# Nanobody design against an Ammoniphilus flagellar protein

The site on this flagellar protein from an unclassified Ammoniphilus poses a mixed chemical problem: charged loop residues lie next to hydrophobic helical side chains. A binder has to cover the nonpolar surface while replacing the water around those charges with suitable partners.

Target sequence: MSLSNCPECGKLYVRTRIDMCPDCVKKIEEDIAKCTSYLKSNPKSTIQDVSEATGLSVKRITKFILKKRIVLEDYPNLDYPCDRCGTLIRNNRVCVDCYQNINSLVQTFKNKNRIIK

Starting nanobody (VHH): QVQLVESGGGSVQAGGSLRLSCAASGKISDFILVGWFRQAPGKEREGVAALLLTFDRTYYADSVKGRFTVSLDNAKNTVYLQMNSLKPEDTALYYCAALGGGLGPGNRSGTLDYWGQGTQVTVSA

Modelled complex:
């Protein structure tokens, strides 16, 4: 049995098979339940509608979508913002344009030293 | 507004090791990229190592591959740069820098949104 710091909140907890303390697990499950309960009754809602109804931030709801805890297949208007530019998308963490810009940046490490301003 | 604070710099003999830390006021796992950069006297700033958190990948400059390791400790909200087999050429001011999620202050290719103040690493022959 070993103690670890929770990566979500930083509290010490007894590490199990789950890499998160029990309080954070409970909070996440409660928040997901708020979203899914609302969406079940309101399947055409936008992410902004869900945010307003549940009190959860768009960023938090987006995390549930990215972790497959909310399945977009059932919800036609539940596009979520690109992590960099905010354009609404249905796949990946970033839109195609932002992916291309990020990939350009990381090439400076692979091929040569560059000054980054 | 995110603040980055580096620590762990110092003086060491060639062949020695140091570990740099970068602590952030925001949650590091929410960043797109966190990287280490360095600037030696009379030289231009260069990239050293990076974590691309969006795609869970690491990148290293050729001059440090096999000697330096970048890592993230989510629980401590800290990015580390483990520097082994240090050479005098590694002497520099080392910066932590990050590309933030959401509409961060910089929305242009080739720029990073947040920079720390730097920590000095000096490697004597």
């Amino acid at each position: 049995m070993s103690l670890s710091n929770c990566p979500e909140c930083g509290k010490l907890y007894v590490r199990t098979r789950i890499d998160m303390c029990p309080d954070c697990v409970k909070k996440i499950e409660e928040d997901i339940a708020k979203c899914t309960s609302y969406l079940k009754s309101n399947p055409k809602s936008t992410i902004q509608d869900v945010s307003e109804a549940t009190g959860l931030s768009v960023k938090r709801i987006t995390k549930f979508i990215l972790k497959k805890r909310i399945v977009l297949e059932d919800y036609p208007n539940l596009d979520y913002p690109c992590d960099r530019c905010g354009t609404l998308i249905r796949n990946n963490r970033v839109c195609v344009d932002c992916y291309q810009n990020i990939n350009s940046l990381v090439q400076t490490f692979k091929n040569k030293n560059r000054i980054i301003k | 507004q995110v603040q980055l604070v580096e620590s762990g710099g110092g003086s060491v003999q060639a062949g020695g090791s140091l570990r740099l830390s970068c602590a952030a006021s925001g949650k590091i796992s929410d960043f797109i990229l966190v990287g280490w950069f360095r600037q030696a006297p009379g030289k231009e700033r260069e990239g050293v190592a990076a974590l691309l958190l969006t795609f869970d990948r690491t990148y290293y400059a050729d001059s440090v591959k096999g000697r330096f390791t970048v890592s993230l400790d989510n629980a401590k909200n800290t990015v580390y740069l483990q520097m082994n087999s240090l050479k005098p050429e590694d002497t520099a001011l080392y910066y932590c820098a990050a590309l933030g999620g959401g509409l961060g202050p910089g929305n242009r290719s080739g720029t990073l949104d947040y920079w720390g103040q730097g920590t000095q690493v000096t490697v004597s022959a």

All structures and outcomes here were computed, and none was confirmed by experiment. Numbering is sequential along each chain, with no antibody scheme. Each mutant was made from, and compared with, the best design so far. Mutations are always in the binder, and the residues they contact are the target's.

Mutant 1. Asp30Glu + Gly102Asn, in CDR1 and CDR3, was predicted to be harmless but no improvement, and was not kept. Glu30 retained the salt bridge to target Lys59 but lost the one to Lys63. Asn102 hydrogen-bonded to target Asp83 backbone to backbone, as glycine had, a bond that needs no particular side chain.

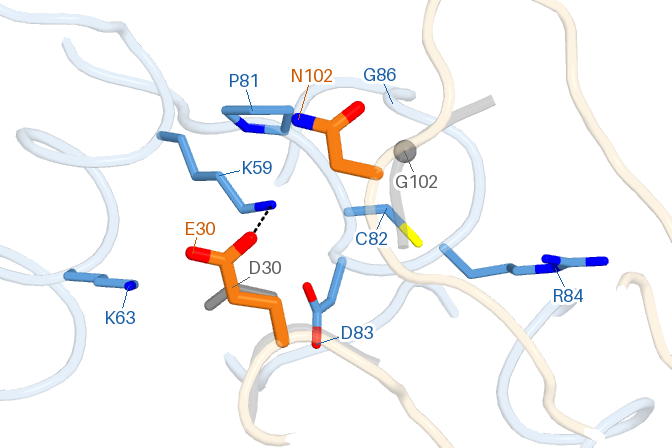
Gly102Asn and Asp30Glu near target Lys59, Lys63 and Asp83, with old side chains gray, new ones orange and target residues blue. The close-ups each come from a single predicted structure, whose polar contacts are dashed; a bond that most other predictions lack is treated as absent in the text.

Mutant 2. Gly101Lys + Gly110Pro, both in CDR3, was predicted to bind better and became the best design so far. Glycine had only grazed target Asp83, whereas lysine packed against it and paired with its negative charge. Position 110 still only brushed the target helix around Leu105, though proline may have stiffened the loop. Either change could have supplied the gain.

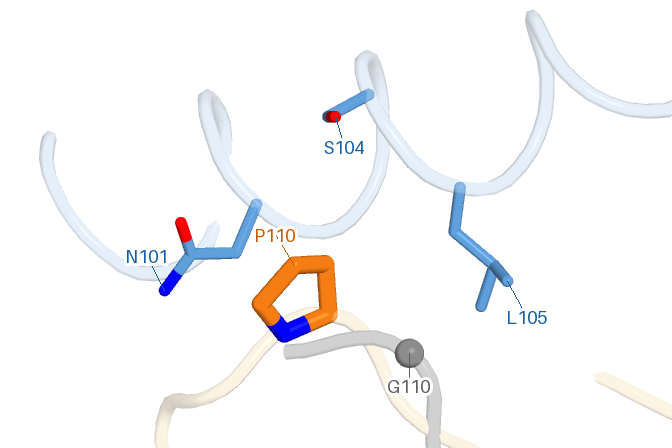
Gly110Pro beside target Asn101, Ser104 and Leu105.

Mutant 3. The CDR3 pair Leu99Ile + Asp113Asn was strongly disfavored by the calculation and was dropped. Leu99 had packed against target Arg84, and Asp113 had formed a salt bridge with it. The mutant could not be placed reliably on the target, perhaps because reshaping one partner and neutralizing the other loosened the hold on that arginine.

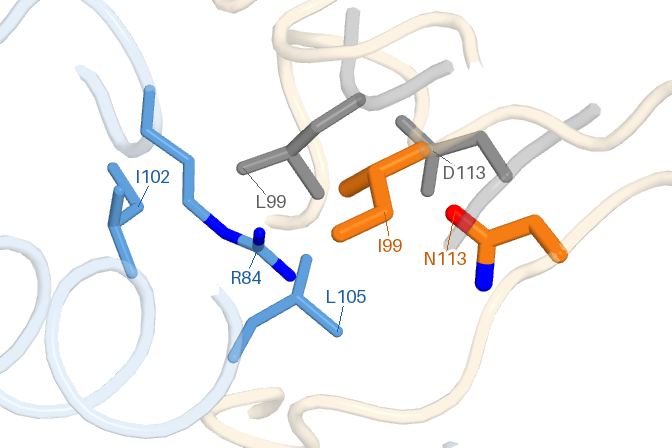
Leu99Ile and Asp113Asn with target Arg84, Ile102 and Leu105.

Mutant 4. Ala50Gly + Phe55Ile + Tyr59Trp in CDR2, with Pro105Asp in CDR3, gave a much poorer predicted binder and was discarded. Gly50 lost alanine's contact with target Phe109, and Ile55 kept target Tyr99 but lost Val94. Trp59 added Phe109 to tyrosine's contacts with Val106 and Lys110, while position 105 stayed marginal. The binder shifted, possibly because its hydrophobic fit had changed.

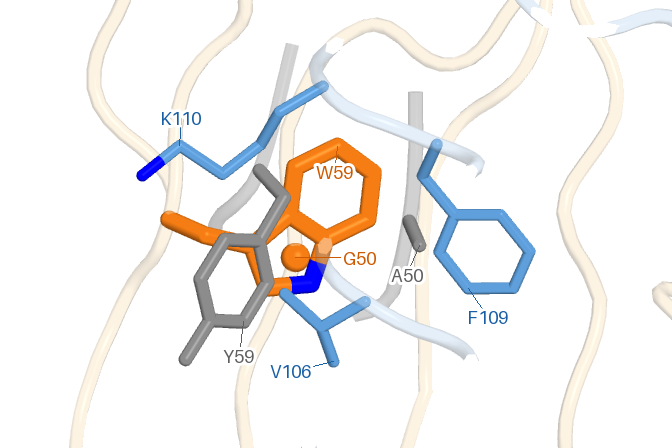
Tyr59Trp and Ala50Gly with target Val106, Phe109 and Lys110.

Mutant 5. For Thr54Leu in CDR2 with Leu99Tyr + Gly102Tyr + Pro105Asn in CDR3, the predicted effect was positive, and all four were carried forward. Leu54 extended threonine's packing on target Arg93 to Asp83 and Val94. The binder's Tyr99 still packed against Arg84, but now also hydrogen-bonded to it and reached Ile102 and Leu105. A ring with a polar tip plausibly suits this border between charge and nonpolar surface. Tyr102 kept its backbone bonds and lay against target Arg84, Cys85 and Gly86, while Asn105 made no lasting contact.

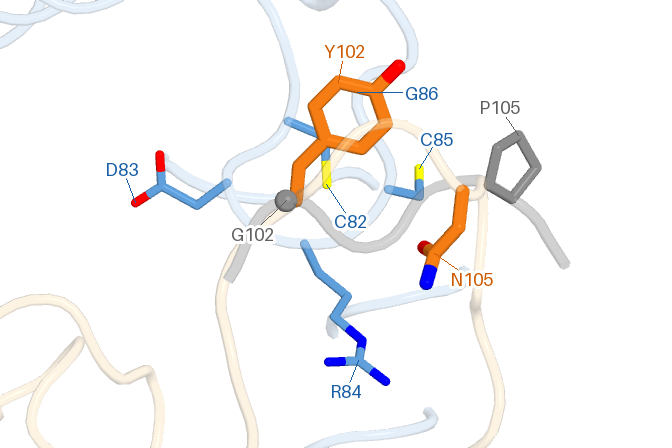
Gly102Tyr and Pro105Asn by the target loop from Cys82 to Gly86.

Mutant 6. Leu54Val + Lys101Leu, in CDR2 and CDR3, was predicted to bind much worse and was not kept. The shorter valine held target Arg93 but no longer reached Asp83 or Val94. Leu101 packed on Asp83, as lysine had, and removed a positive charge from near Arg93. Any relief from repulsion seemed outweighed by lost packing or by setting a nonpolar group against an acid.

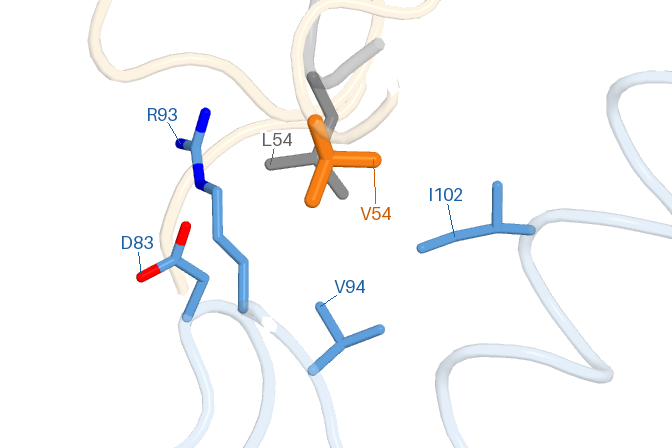
Leu54Val with target Asp83, Arg93 and Val94.

Mutant 7. The calculation disfavored Leu54Ile + Tyr99Val, in CDR2 and CDR3, so neither was retained. Ile54 packed on target Arg93 and bonded to it through the backbone, but lost Asp83 and Val94. Val99 kept only the packing on Arg84, losing the hydrogen bond and the reach to Ile102 and Leu105. Side chains that branch close to the backbone appeared to fit these positions less well.

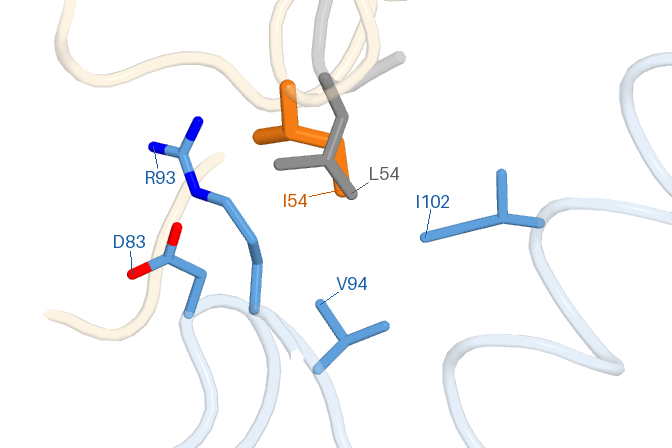
Leu54Ile with target Asp83, Arg93 and Val94.

Mutant 8. Leu52Phe in CDR2 with Tyr99Val + Gly100Arg + Pro110Lys in CDR3 was predicted to be very harmful and was dropped. No dependable complex emerged. Previously, binder Leu52 and Tyr99 had covered target Ile102, Gly100 had bonded to Arg84 through its backbone, and Pro110 had rested on Asn101. An arginine so near target Arg84 might have been repelled, but the cause remained uncertain.

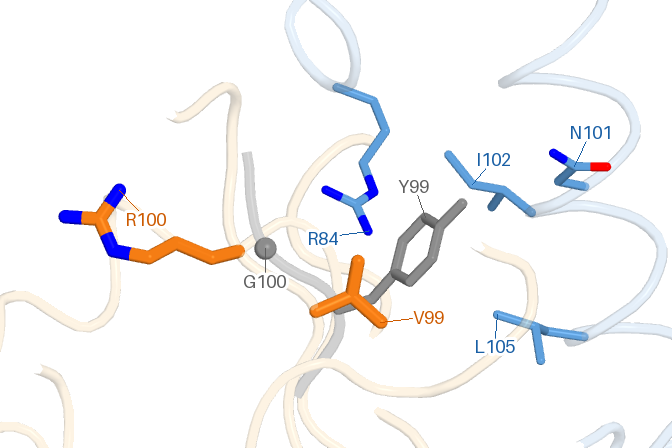
Tyr99Val and Gly100Arg with target Arg84, Ile102 and Leu105.

Mutant 9. Ser109Tyr + Asp113Tyr, in CDR3, had a large negative predicted effect and was set aside. Both original residues had engaged target Arg84, serine by a backbone hydrogen bond and aspartate by a salt bridge. As in mutant 3, the acid at 113 was gone and the binding geometry was unresolved, although the added bulk could also have mattered.

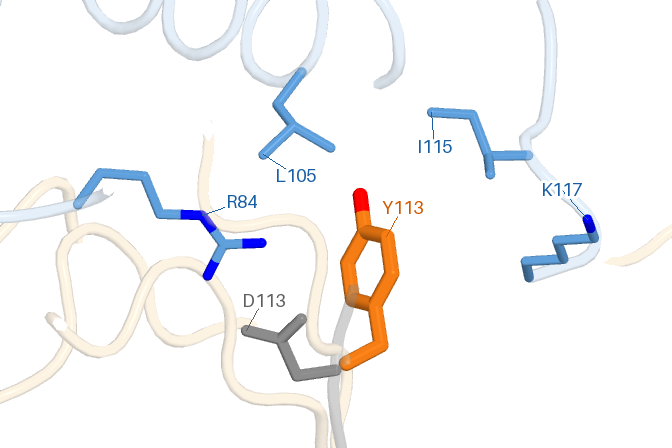
Asp113Tyr, laid onto the earlier design's pose, near target Arg84, Leu105 and Lys117.

Mutant 10. Gly106Glu + Asn107Gly + Ser109Asp + Leu112Phe, all in CDR3, was predicted to be helpful and became the best design so far. Positions 106 and 107 had scarcely met the target; now Glu106 formed a salt bridge with Arg84 and Gly107 made a backbone hydrogen bond to Asn101. Asp109 traded serine's bond to Arg84 for packing on Lys117, and Phe112 added target Phe109 to leucine's contact with Leu105. Better charge pairing and hydrophobic cover may together have outweighed losses such as binder Asp30's salt bridge to Lys59.

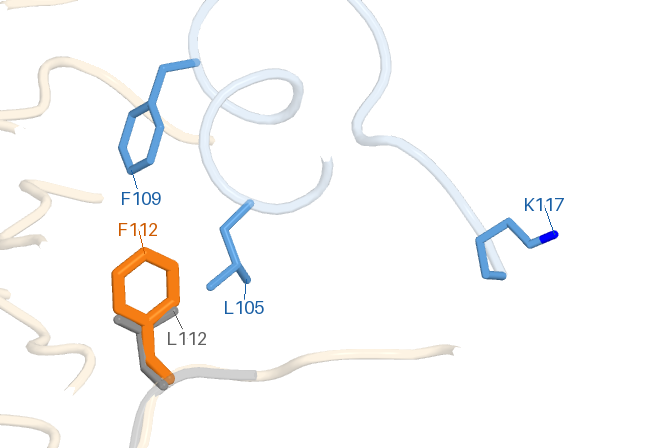
Leu112Phe with target Leu105, Phe109 and Lys117.

Mutant 11. Ile32Phe + Leu54Ser + Tyr99Glu + Gly100Ser, spanning all three CDRs, was a far poorer predicted binder and was rejected. The binder moved, and Phe32 added target Val94 to isoleucine's contacts with Arg84 and Ile102. Ser54 hydrogen-bonded to Asp83 in place of leucine's packing, and Ser100 lost the backbone bond to Arg84. Glu99 made a salt bridge with Arg84 but left Ile102 and Leu105, suggesting that new polar bonds could not make up for the lost contacts.

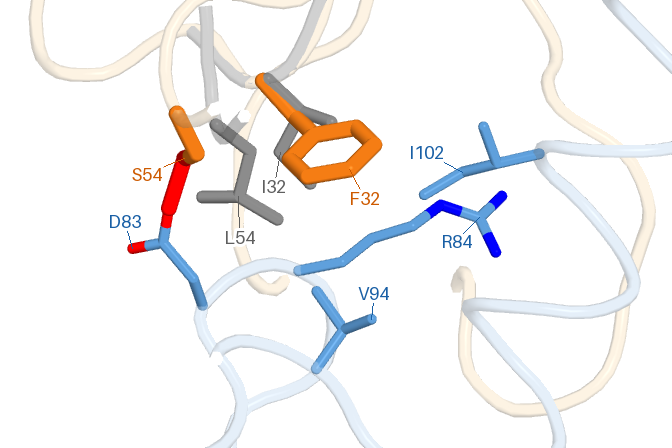
Ile32Phe and Leu54Ser with target Asp83, Arg84, Val94 and Ile102, the old binder laid onto the new pose.

Mutant 12. Leu33Asp + Gly35Ser in CDR1 with Tyr102Glu + Glu106Pro in CDR3 was predicted to bind far worse and was discarded. Its placement was too uncertain to assign contacts. Binder Leu33 had packed on target Leu105 and Val106, Gly35 had skimmed Phe109, and Tyr102 had lain against Lys59 and Asp83. Acids probably suited neither the nonpolar helix nor Asp83, and proline removed Glu106's charge pairing with Arg84.

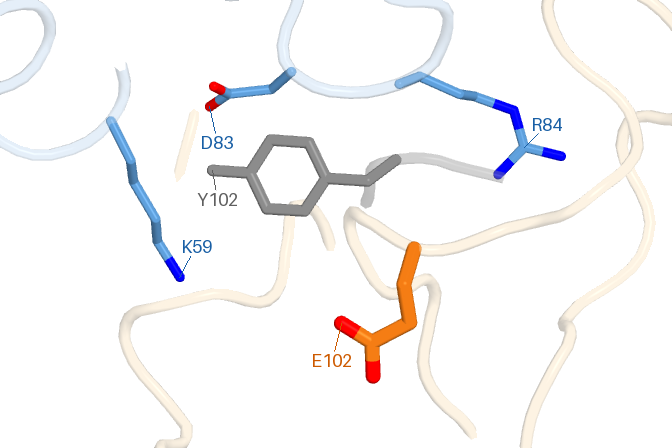
Tyr102Glu with target Lys59, Asp83 and Arg84.

Mutant 13. Tyr99Leu + Tyr102Gly + Asp109Ser + Pro110Gly restored four starting CDR3 residues; the predicted effect was negative, and the reversions were not kept. Leu99 still touched target Arg84 and Leu105 but lost the hydrogen bond and Ile102. Gly102 retained its backbone bonds without tyrosine's packing, Ser109 left Lys117, and Gly110 gave up proline's packing on Asn101, Ser104 and Leu105. The replaced side chains thus seemed useful as a group.

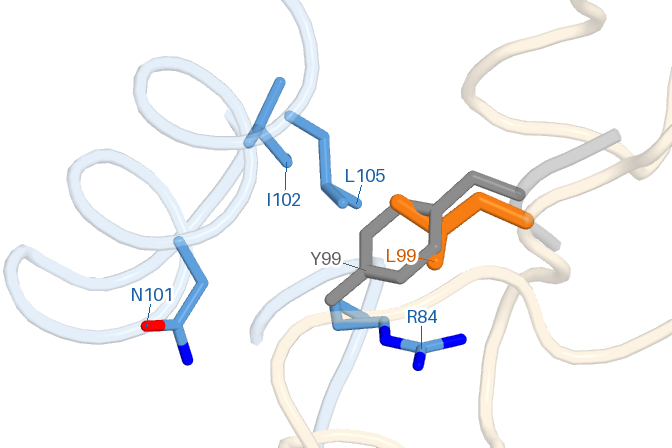
Tyr99Leu with target Arg84, Ile102 and Leu105.

Mutant 14. Gly100Trp + Lys101Asn, in CDR3, was heavily disfavored by the calculation and was dropped. Trp100 preserved the backbone bond to target Arg84, while Asn101 touched Asp83 without lysine's salt bridge. Nearby, binder Tyr102 lost its packing and Gly104 lost its bond to the Arg84 backbone. The missing charge, a loop disturbed by tryptophan, or both could have been responsible.

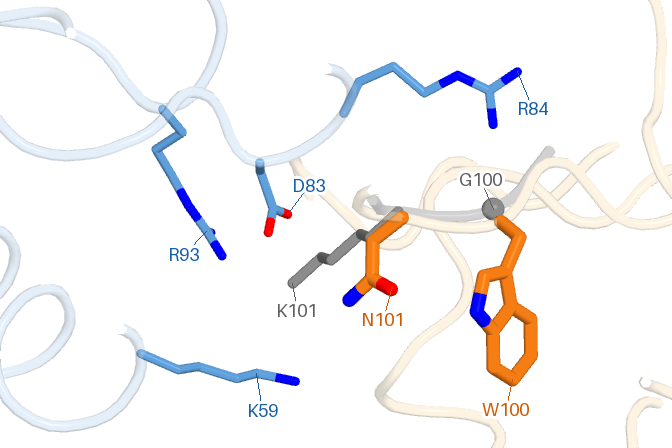
Lys101Asn and Gly100Trp with target Asp83, Arg84 and Arg93.

Mutant 15. Gly35Lys + Phe55Tyr + Lys101Arg + Asp113Asn, across the three CDRs, was predicted to be harmful and was not retained. Lys35 packed on target Phe109 and bonded to the Leu105 backbone, and position 55 moved from target Tyr99 to Arg93. Arg101 kept the salt bridge to Asp83, but Asn113 offered Arg84 only a hydrogen bond. The binder shifted, and its framework Phe37 and Ala61 lost their packing and backbone bond, respectively, with Phe109.

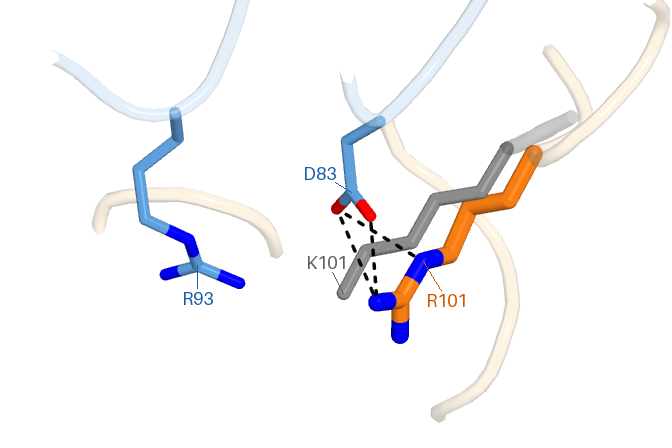
Lys101Arg with target Asp83 and Arg93.

Mutant 16. Gly35Phe in CDR1 with Tyr99Phe + Gly104Tyr + Pro110His in CDR3 was predicted to bind worse and was not kept. Phe35 packed on target Phe109, possibly displacing binder Phe37, which lost that contact. Phe99 kept tyrosine's packing but could not hydrogen-bond to Arg84, and Tyr104 exchanged backbone bonds to Arg84 for packing along that loop. His110 replaced proline's packing with hydrogen bonds to Asn101 and Ser104.

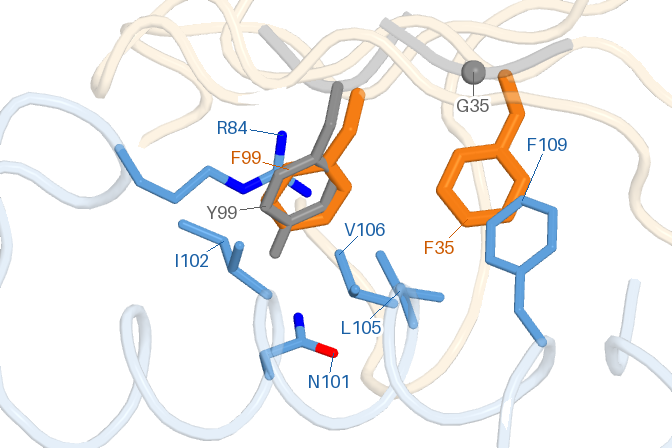
Tyr99Phe and Gly35Phe with target Arg84, Ile102, Leu105 and Phe109.

The best design overall was mutant 10, which also carried the mutations of mutants 2 and 5. It was predicted to bind far better than the start, with a confidently modelled interface.

Final sequence: QVQLVESGGGSVQAGGSLRLSCAASGKISDFILVGWFRQAPGKEREGVAALLLLFDRTYYADSVKGRFTVSLDNAKNTVYLQMNSLKPEDTALYYCAAYGKYLGNEGRDPTFDYWGQGTQVTVSA

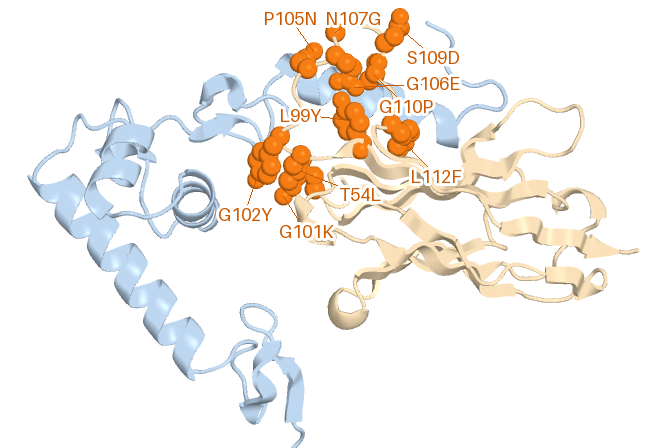
The final complex, with the target pale blue, the binder pale orange and side chains that differ from the start as orange spheres.

No mutation was tested alone, so these preferences are inferences. The predictions favored surrounding target Arg84 with binder acids at 106 and 113, tyrosine at 99, and backbone bonds from 100 and 102 to 104. Beside target Asp83, they favored lysine at binder 101, tyrosine at 102, and leucine at 54, which also reached Arg93. On the target helix from Ile102 to Phe109, they favored hydrophobic cover from binder Ile32, Leu33, Phe37, Ala50, Leu52, Tyr59, Tyr99, Pro110 and Phe112. The changes to avoid, each seen only in poorer predicted binders, were removing the acid at binder 113, replacing the glycines at 35, 100 or 104, and exchanging Leu54 or Tyr99 for smaller or β-branched residues.